The target is the late competence development protein ComFB from Gallaecimonas, possibly a single domain of it: MHLSDEIHNLVERLLLDELNQSPPDLPSEEWADLCCLVLNKVQPRYVRHDVDALYYMGDGDWDNLRRQIKAAIKESLDFLTSEGARH

The starting design is a 94-residue minibinder: SPRRYRFDLDAMSEGRFNALLNNIAELKRLDPDLLPRMFESGDLIFVSDDPELVSFMERMVRSLREIESEEEMEDLKREGRRVFRRHLRRRRRQ

Co-folded model of the target and the binder:
């Protein structure tokens, strides 16, 4: 079994959606670093299929996840731009 | 298979139905083809004794590829809320 083929983190999908809407002012080679920092700050939501969200997402859950992701992006960008000053 | 998704709309509260509408909108934002493909393949099924409610849900899902703005999606969700309220009134009369 290849686990990465069988389960997906919905937070990853939402993170990519947010970054595409509001691209960070960050060199493209640092986007993977940003994603790692964000994904380590936000509780994962593992699903077999994105459609599973139709069953499990309740009132306010999408907004709550999006707020957490936005806050994690801001915090992670602040960290990376501090680290980038040392290069 | 967990890949078949059946929704008994008659078993839903208004709050749960409104959440379903919002979940559809959010999944459309992520991938506008996802739910239409599932519907076309017979893997997404809406069930109700109320034919207006089933017709609305099927039309909503079939139309997701064509919705281009958040305003259009909000209008469709608002229509869905109205349809469900009519459905609830009909249930009370029965």
């Amino acid at each position: 079994m290849h686990l990465s083929d069988e389960i997906h983190n919905l937070v990853e999908r939402l993170l990519l959606d947010e970054l595409n809407q509001s691209p960070p002012d960050l060199p493209s080679e640092e986007w993977a670093d940003l994603c790692c920092l964000v994904l380590n700050k936000v509780q994962p939501r593992y699903v077999r299929h994105d459609v599973d969200a139709l069953y499990y997402m309740g009132d306010g859950d999408w907004d709550n996840l999006r707020r957490q992701i936005k806050a994690a992006i801001k915090e992670s960008l602040d960290f990376l731009t501090s680290e980038g000053a040392r290069h | 298979s967990p890949r078949r998704y059946r929704f008994d709309l008659d078993a839903m509260s208004e709050g749960r139905f409104n959440a379903l509408l919002n979940n559809i909108a959010e999944l459309k934002r992520l991938d506008p083809d996802l739910l239409p493909r599932m519907f076309e393949s017979g893997d997404l099924i809406f069930v109700s004794d109320d034919p207006e409610l089933v017709s609305f849900m099927e039309r909503m899902v079939r139309s997701l590829r064509e919705i281009e703005s958040e305003e259009e999606m909000e209008d469709l969700k608002r229509e869905g809320r109205r349809v469900f309220r009519r459905h609830l009134r009909r249930r009370r009369r029965q």

The site is mostly helical. Target Val51, Ala53, Leu54, Tyr55, Met57 and Trp62 offer nonpolar surface, alongside the charged Arg13, Asp17 and Arg66. The binder meets them with its first strand and first two helices. All structures and binding changes here are computed predictions, not measurements. Each variant is built on the template, meaning the best design so far.

Does binding get worse or better with F7K+L30P? Binder Phe7, on the first strand, rests against target Leu54 and Tyr55, while binder Leu30, on the first helix, touches target Arg13, Leu14 and Asp17. Worse, the prediction says. Lys7 keeps the target Tyr55 contact and hydrogen-bonds to the Leu54 backbone, but Pro30 touches only target Arg13. Lost packing and proline's strain on a helix could both contribute.

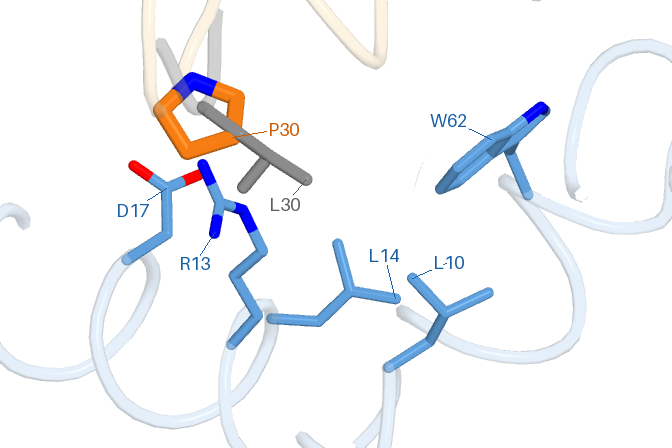
L30P, with the old side chain gray, the new one orange, and target residues including Arg13, Leu14 and Asp17 blue. Only one of the repeated predictions is pictured each time, with dashes for its possible hydrogen bonds; the text goes by what most predictions agree on, which may be fewer bonds.

Would N23Q+L44A hurt how this binder sticks? Its first-helix Asn23 hydrogen-bonds to target Trp62 and the backbone of Ala53 and Met57; its second-strand Leu44 only grazes target Leu54. Yes, it is predicted to hurt badly. No reliable bound arrangement emerges. Glutamine may be too long for those bonds, or alanine may undermine the fold.

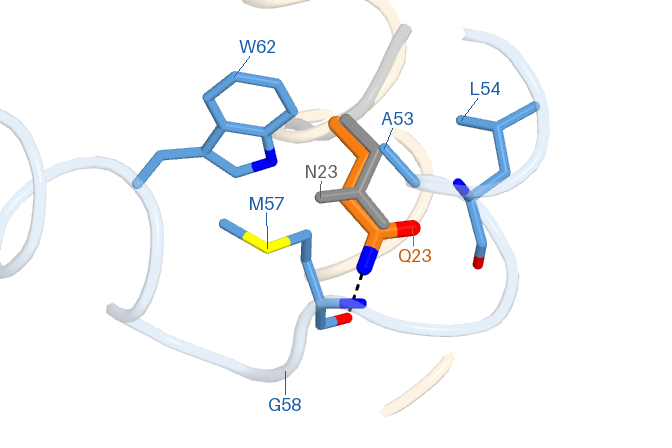
N23Q beside target Ala53, Leu54, Met57 and Trp62.

Consider F7I+E26Q, which changes Phe7 again along with first-helix Glu26, a residue that touches target Trp62 and forms a salt bridge with Arg66. Does it raise, lower or preserve binding? It raises predicted binding, and this becomes the template. Ile7 keeps target Tyr55, while Gln26 keeps target Trp62 and hydrogen-bonds to Arg66. Removing a negative charge near target Asp63 plausibly helps, though neither mutation is tested alone.

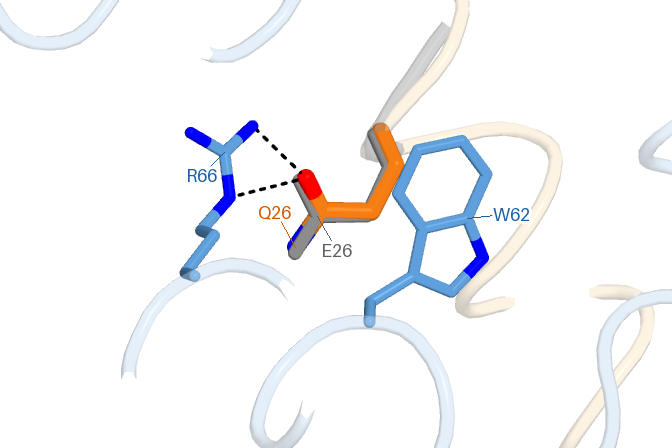
E26Q with target Trp62 and Arg66.

Is binding worse or better with R6K+Q26F, replacing that new glutamine and binder Arg6, whose backbone hydrogen-bonds to target Tyr55? Much worse, by prediction. Lys6 retains the bond. Phe26 lies against target Arg13, Leu14 and Trp62 but cannot hydrogen-bond to Arg66, and binder Arg29 and Leu30 lose interactions too. The ring may unsettle its neighbours here.

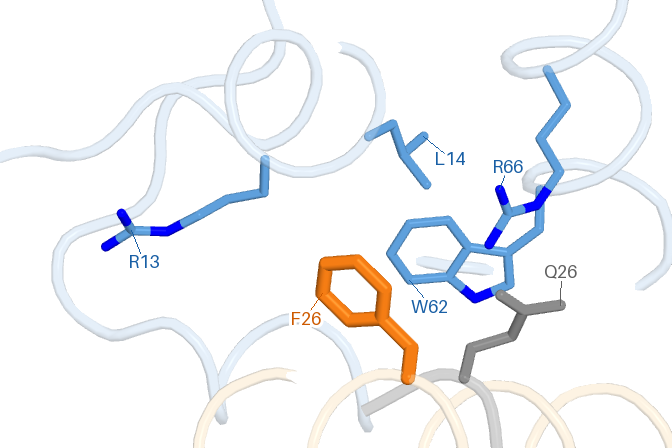
Q26F among target Arg13, Leu14, Trp62 and Arg66.

Would R6K+N22T hurt, given that binder Asn22, on the first helix, merely brushes target Trp62? No, no real effect is expected, and the template stays. Thr22 remains peripheral, and Lys6 keeps its backbone bond. This suggests that Q26F causes the previous loss.

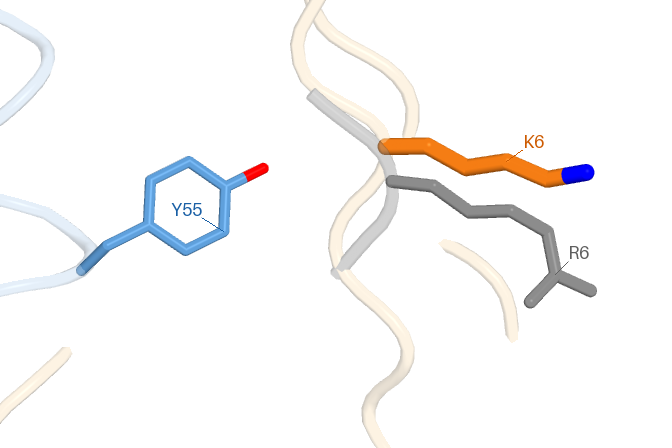
R6K next to target Tyr55.

Take L27K+L30F, where first-helix Leu27 sits against target Asp50 and Leu54, and binder Leu30 against target Arg13, Leu14 and Asp17. Does binding rise, fall or hold? It falls sharply in the prediction, which cannot place the binder with confidence. Burying a charge beside target Leu54 may be costly, as may the added bulk at binder position 30.

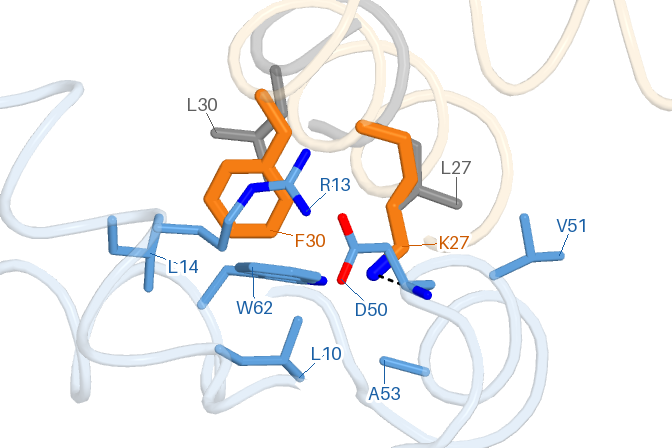
L27K+L30F near target Arg13, Leu14, Asp50 and Val51.

Can you tell whether N23I makes binding worse or better? The template's Asn23 hydrogen-bonds to target Trp62 and the backbone of Ala53, Leu54 and Met57. Far worse, as computed. Ile23 touches the same residues, but its side chain cannot hydrogen-bond, and in this setting packing apparently fails to repay the loss.

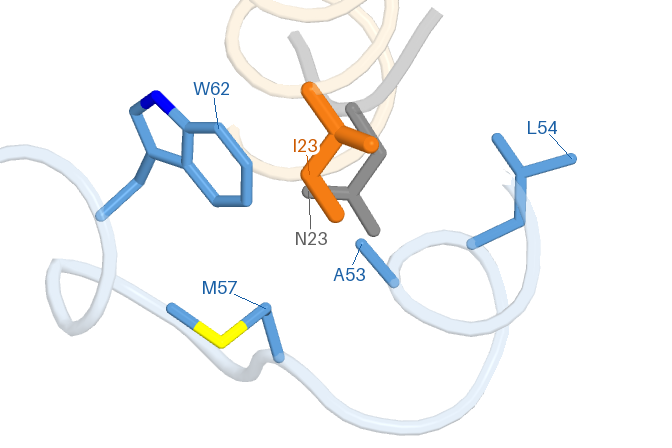
N23I with target Ala53, Leu54, Met57 and Trp62.

Would I7L+L27F weaken the grip, with binder Ile7 on target Tyr55 and binder Leu27 on target Asp50 and Leu54? Yes, it is predicted to. Leu7 keeps its partner, and Phe27 also reaches target Val51, Ala53 and Trp62. Yet binder Leu30 loses its bond to target Arg13, and binder Leu35 leaves target Val51, so the ring may crowd out other contacts.

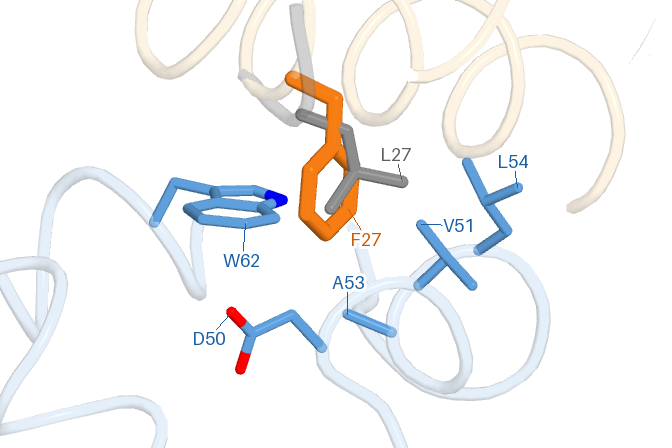
L27F amid target Asp50, Val51, Leu54 and Trp62.

Consider Q26Y, at the glutamine that meets target Trp62 and Arg66. Does it raise, lower or preserve binding? It lowers modelled binding. Tyr26 lies against both and hydrogen-bonds to target Asp63, but binder Arg29, Leu30 and Leu35 each give up packing. Pointing this way, the ring seems to cost more than it adds.

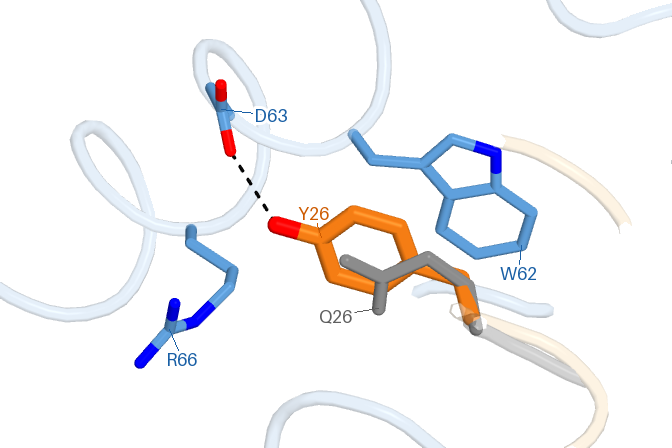
Q26Y beside target Trp62, Asp63 and Arg66.

Does binding worsen or improve with F39V+S41E, at second-helix positions without lasting target contact? Most likely neither, by prediction, so the template stands. The new residues also stay clear, which may explain the tolerance, although binder Arg3 and Arg16 lose polar contacts.

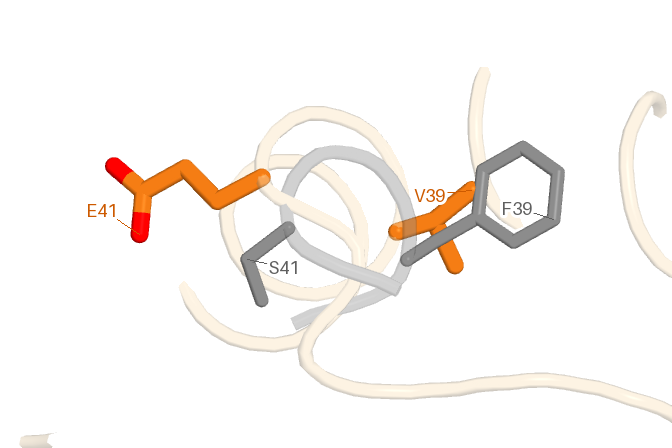
F39V+S41E, with no target residue close enough to draw.

Would R16V hurt, when this first-helix arginine hydrogen-bonds to the target backbone at Leu54 and Met57? Yes, weaker binding is expected. Val16 makes no consistent contact, presumably because it lacks arginine's reach and hydrogen-bond donors.

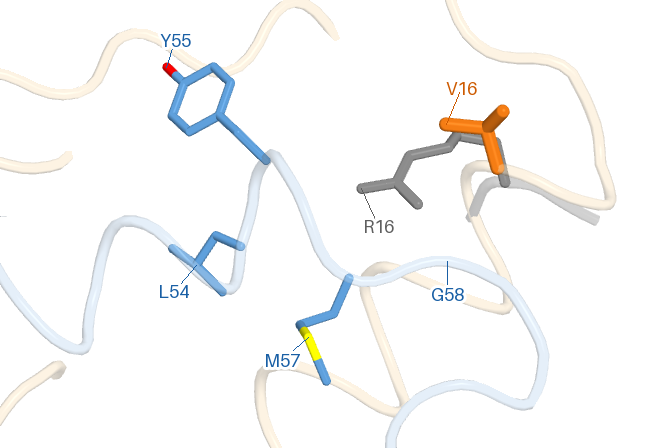
R16V with target Leu54, Tyr55, Met57 and Gly58.

Now take N23H+L27V, altering the binder's hydrogen-bonding asparagine and its leucine on target Asp50 and Leu54. Is binding raised, lowered or preserved? Greatly lowered, in the prediction, and no dependable complex forms. Histidine may fit poorly and valine may fall short, but their effects cannot be separated.

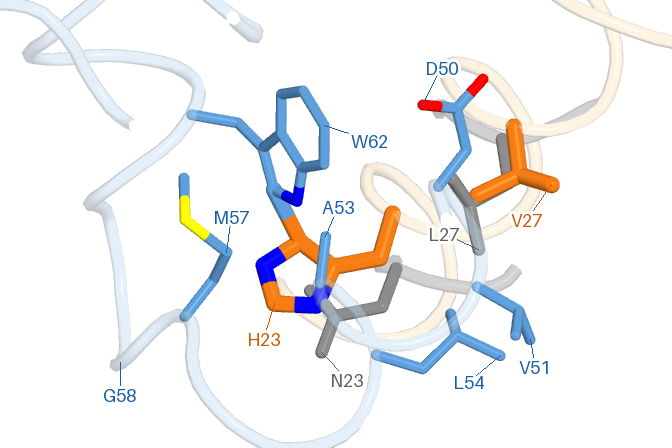
N23H+L27V near target Asp50, Leu54, Met57 and Trp62.

Is L20Y+L35F worse or better, given that first-helix Leu20 touches target Leu54 and second-helix Leu35 touches target Val51? Predicted binding is worse. Both rings keep those partners, and Phe35 adds target Leu54, but binder Arg6 loses its bond to target Tyr55. Extra bulk may nudge the strand away.

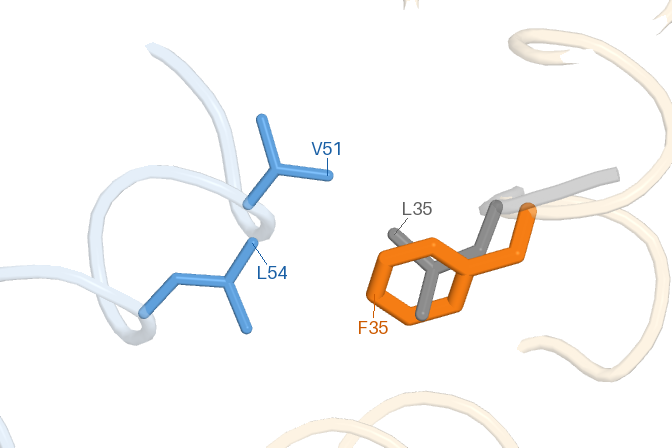
L35F beside target Val51 and Leu54.

Would R6I+R29I hurt? Binder Arg6 bonds through its backbone, while first-helix Arg29 forms a salt bridge with target Asp17, hydrogen-bonds to Gln21 and lies against Arg66. Yes, it is predicted to hurt. Ile6 keeps the backbone bond, but Ile29 scarcely reaches the target. The lost polar contacts probably outweigh any relief from repulsion by target Arg66.

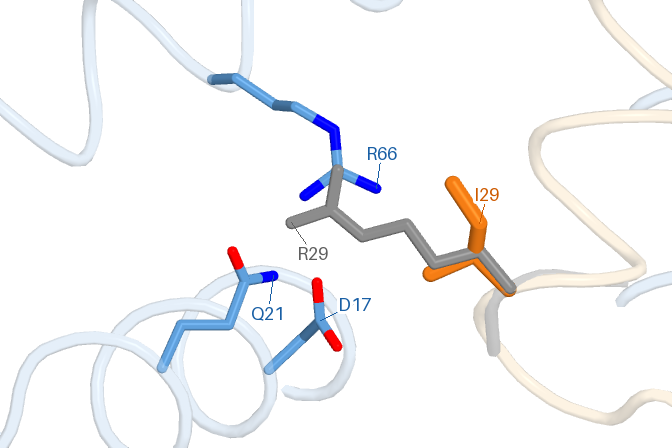
R29I with target Asp17, Gln21 and Arg66.

Consider Q26N+L34F, with binder Gln26 on target Trp62 and Arg66, and second-helix Leu34 on target Val51. Does binding rise, fall or hold? Computed binding falls. Asn26 keeps its partners and Phe34 adds target His49 and Asp50, but binder Leu30 and Leu35 lose interactions. A shorter amide or a larger ring could disturb how the helices sit.

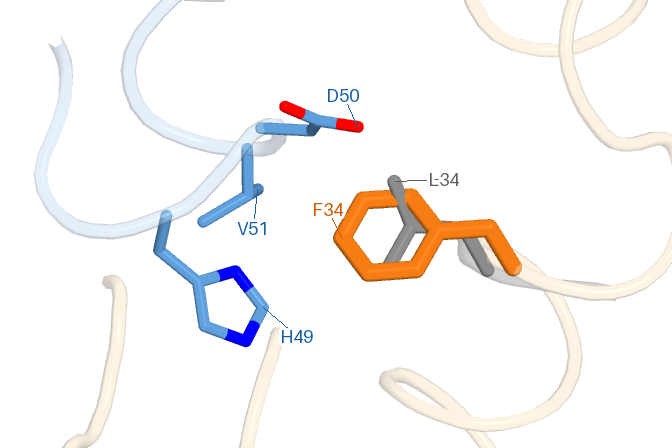
L34F near target His49, Asp50 and Val51.

Does binding get worse or better with N23I+Q26Y, replacing both binder amides that meet target Trp62, one also bonded to the target backbone and the other to target Arg66? Far better, the prediction says, and this becomes the template, although each mutation loses alone.

The binder shifts. Ile23 packs against target Ala53, Leu54, Met57 and Trp62, while Tyr26 now lies among target Leu10, Leu14, Asp17, Ala53 and Trp62. Binder Met12 and Leu20 gain target Met57, and binder Tyr5 gains target Leu54, as binder Arg6, Ile7 and Arg16 surrender contacts. Perhaps releasing the asparagine's hydrogen bonds lets the helix move to where the tyrosine fits.

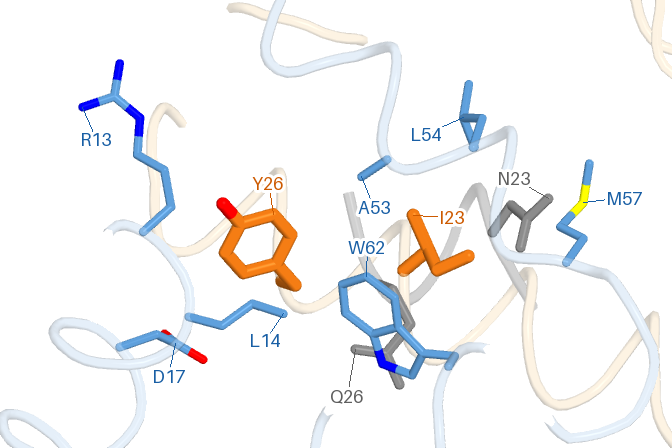
N23I+Q26Y among target Leu14, Asp17, Ala53, Met57 and Trp62.

Would M38L hurt, where the second-helix methionine rests on target Val51? No, it is actually predicted to help, and it is kept. Leu38 touches the same valine, so the contacts do not explain the gain; a less flexible side chain may simply settle more readily.

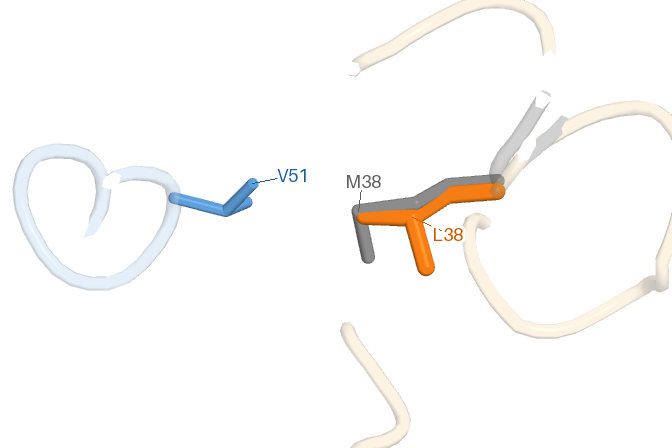
M38L next to target Val51.

The best design carries F7I+N23I+E26Y+M38L and is predicted to bind far better than the start, with a confidently modelled interface: SPRRYRIDLDAMSEGRFNALLNIIAYLKRLDPDLLPRLFESGDLIFVSDDPELVSFMERMVRSLREIESEEEMEDLKREGRRVFRRHLRRRRRQ

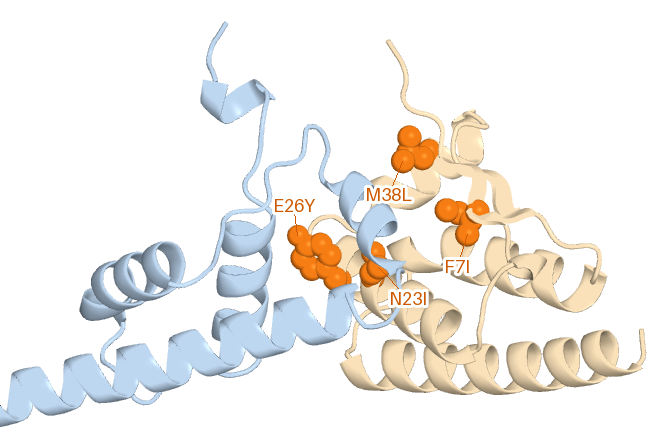
The final complex, with the target pale blue, the binder pale orange and side chains that differ from the start as orange spheres.

So what does this target want? The predictions favor isoleucine at binder position 23 together with tyrosine at 26, covering the target surface from Leu10 and Leu14 across to Met57 and Trp62. They favor leucines at binder positions 27, 34, 35 and 38 around target Val51, with binder Met12 and Leu20 on target Met57. Polar partners complete the interface: binder Arg3 and Tyr5 for target Asp52, and binder Arg29 for target Asp17.

The predictions disfavor making only half of the paired change. Before the binder shifts, they also disfavor valine in place of its Arg16, and variants that remove its Arg29 or replace its interface leucines with rings, lysine or proline, though those come with companion mutations. Extra contact at one position is a poor guide when the neighbours lose theirs.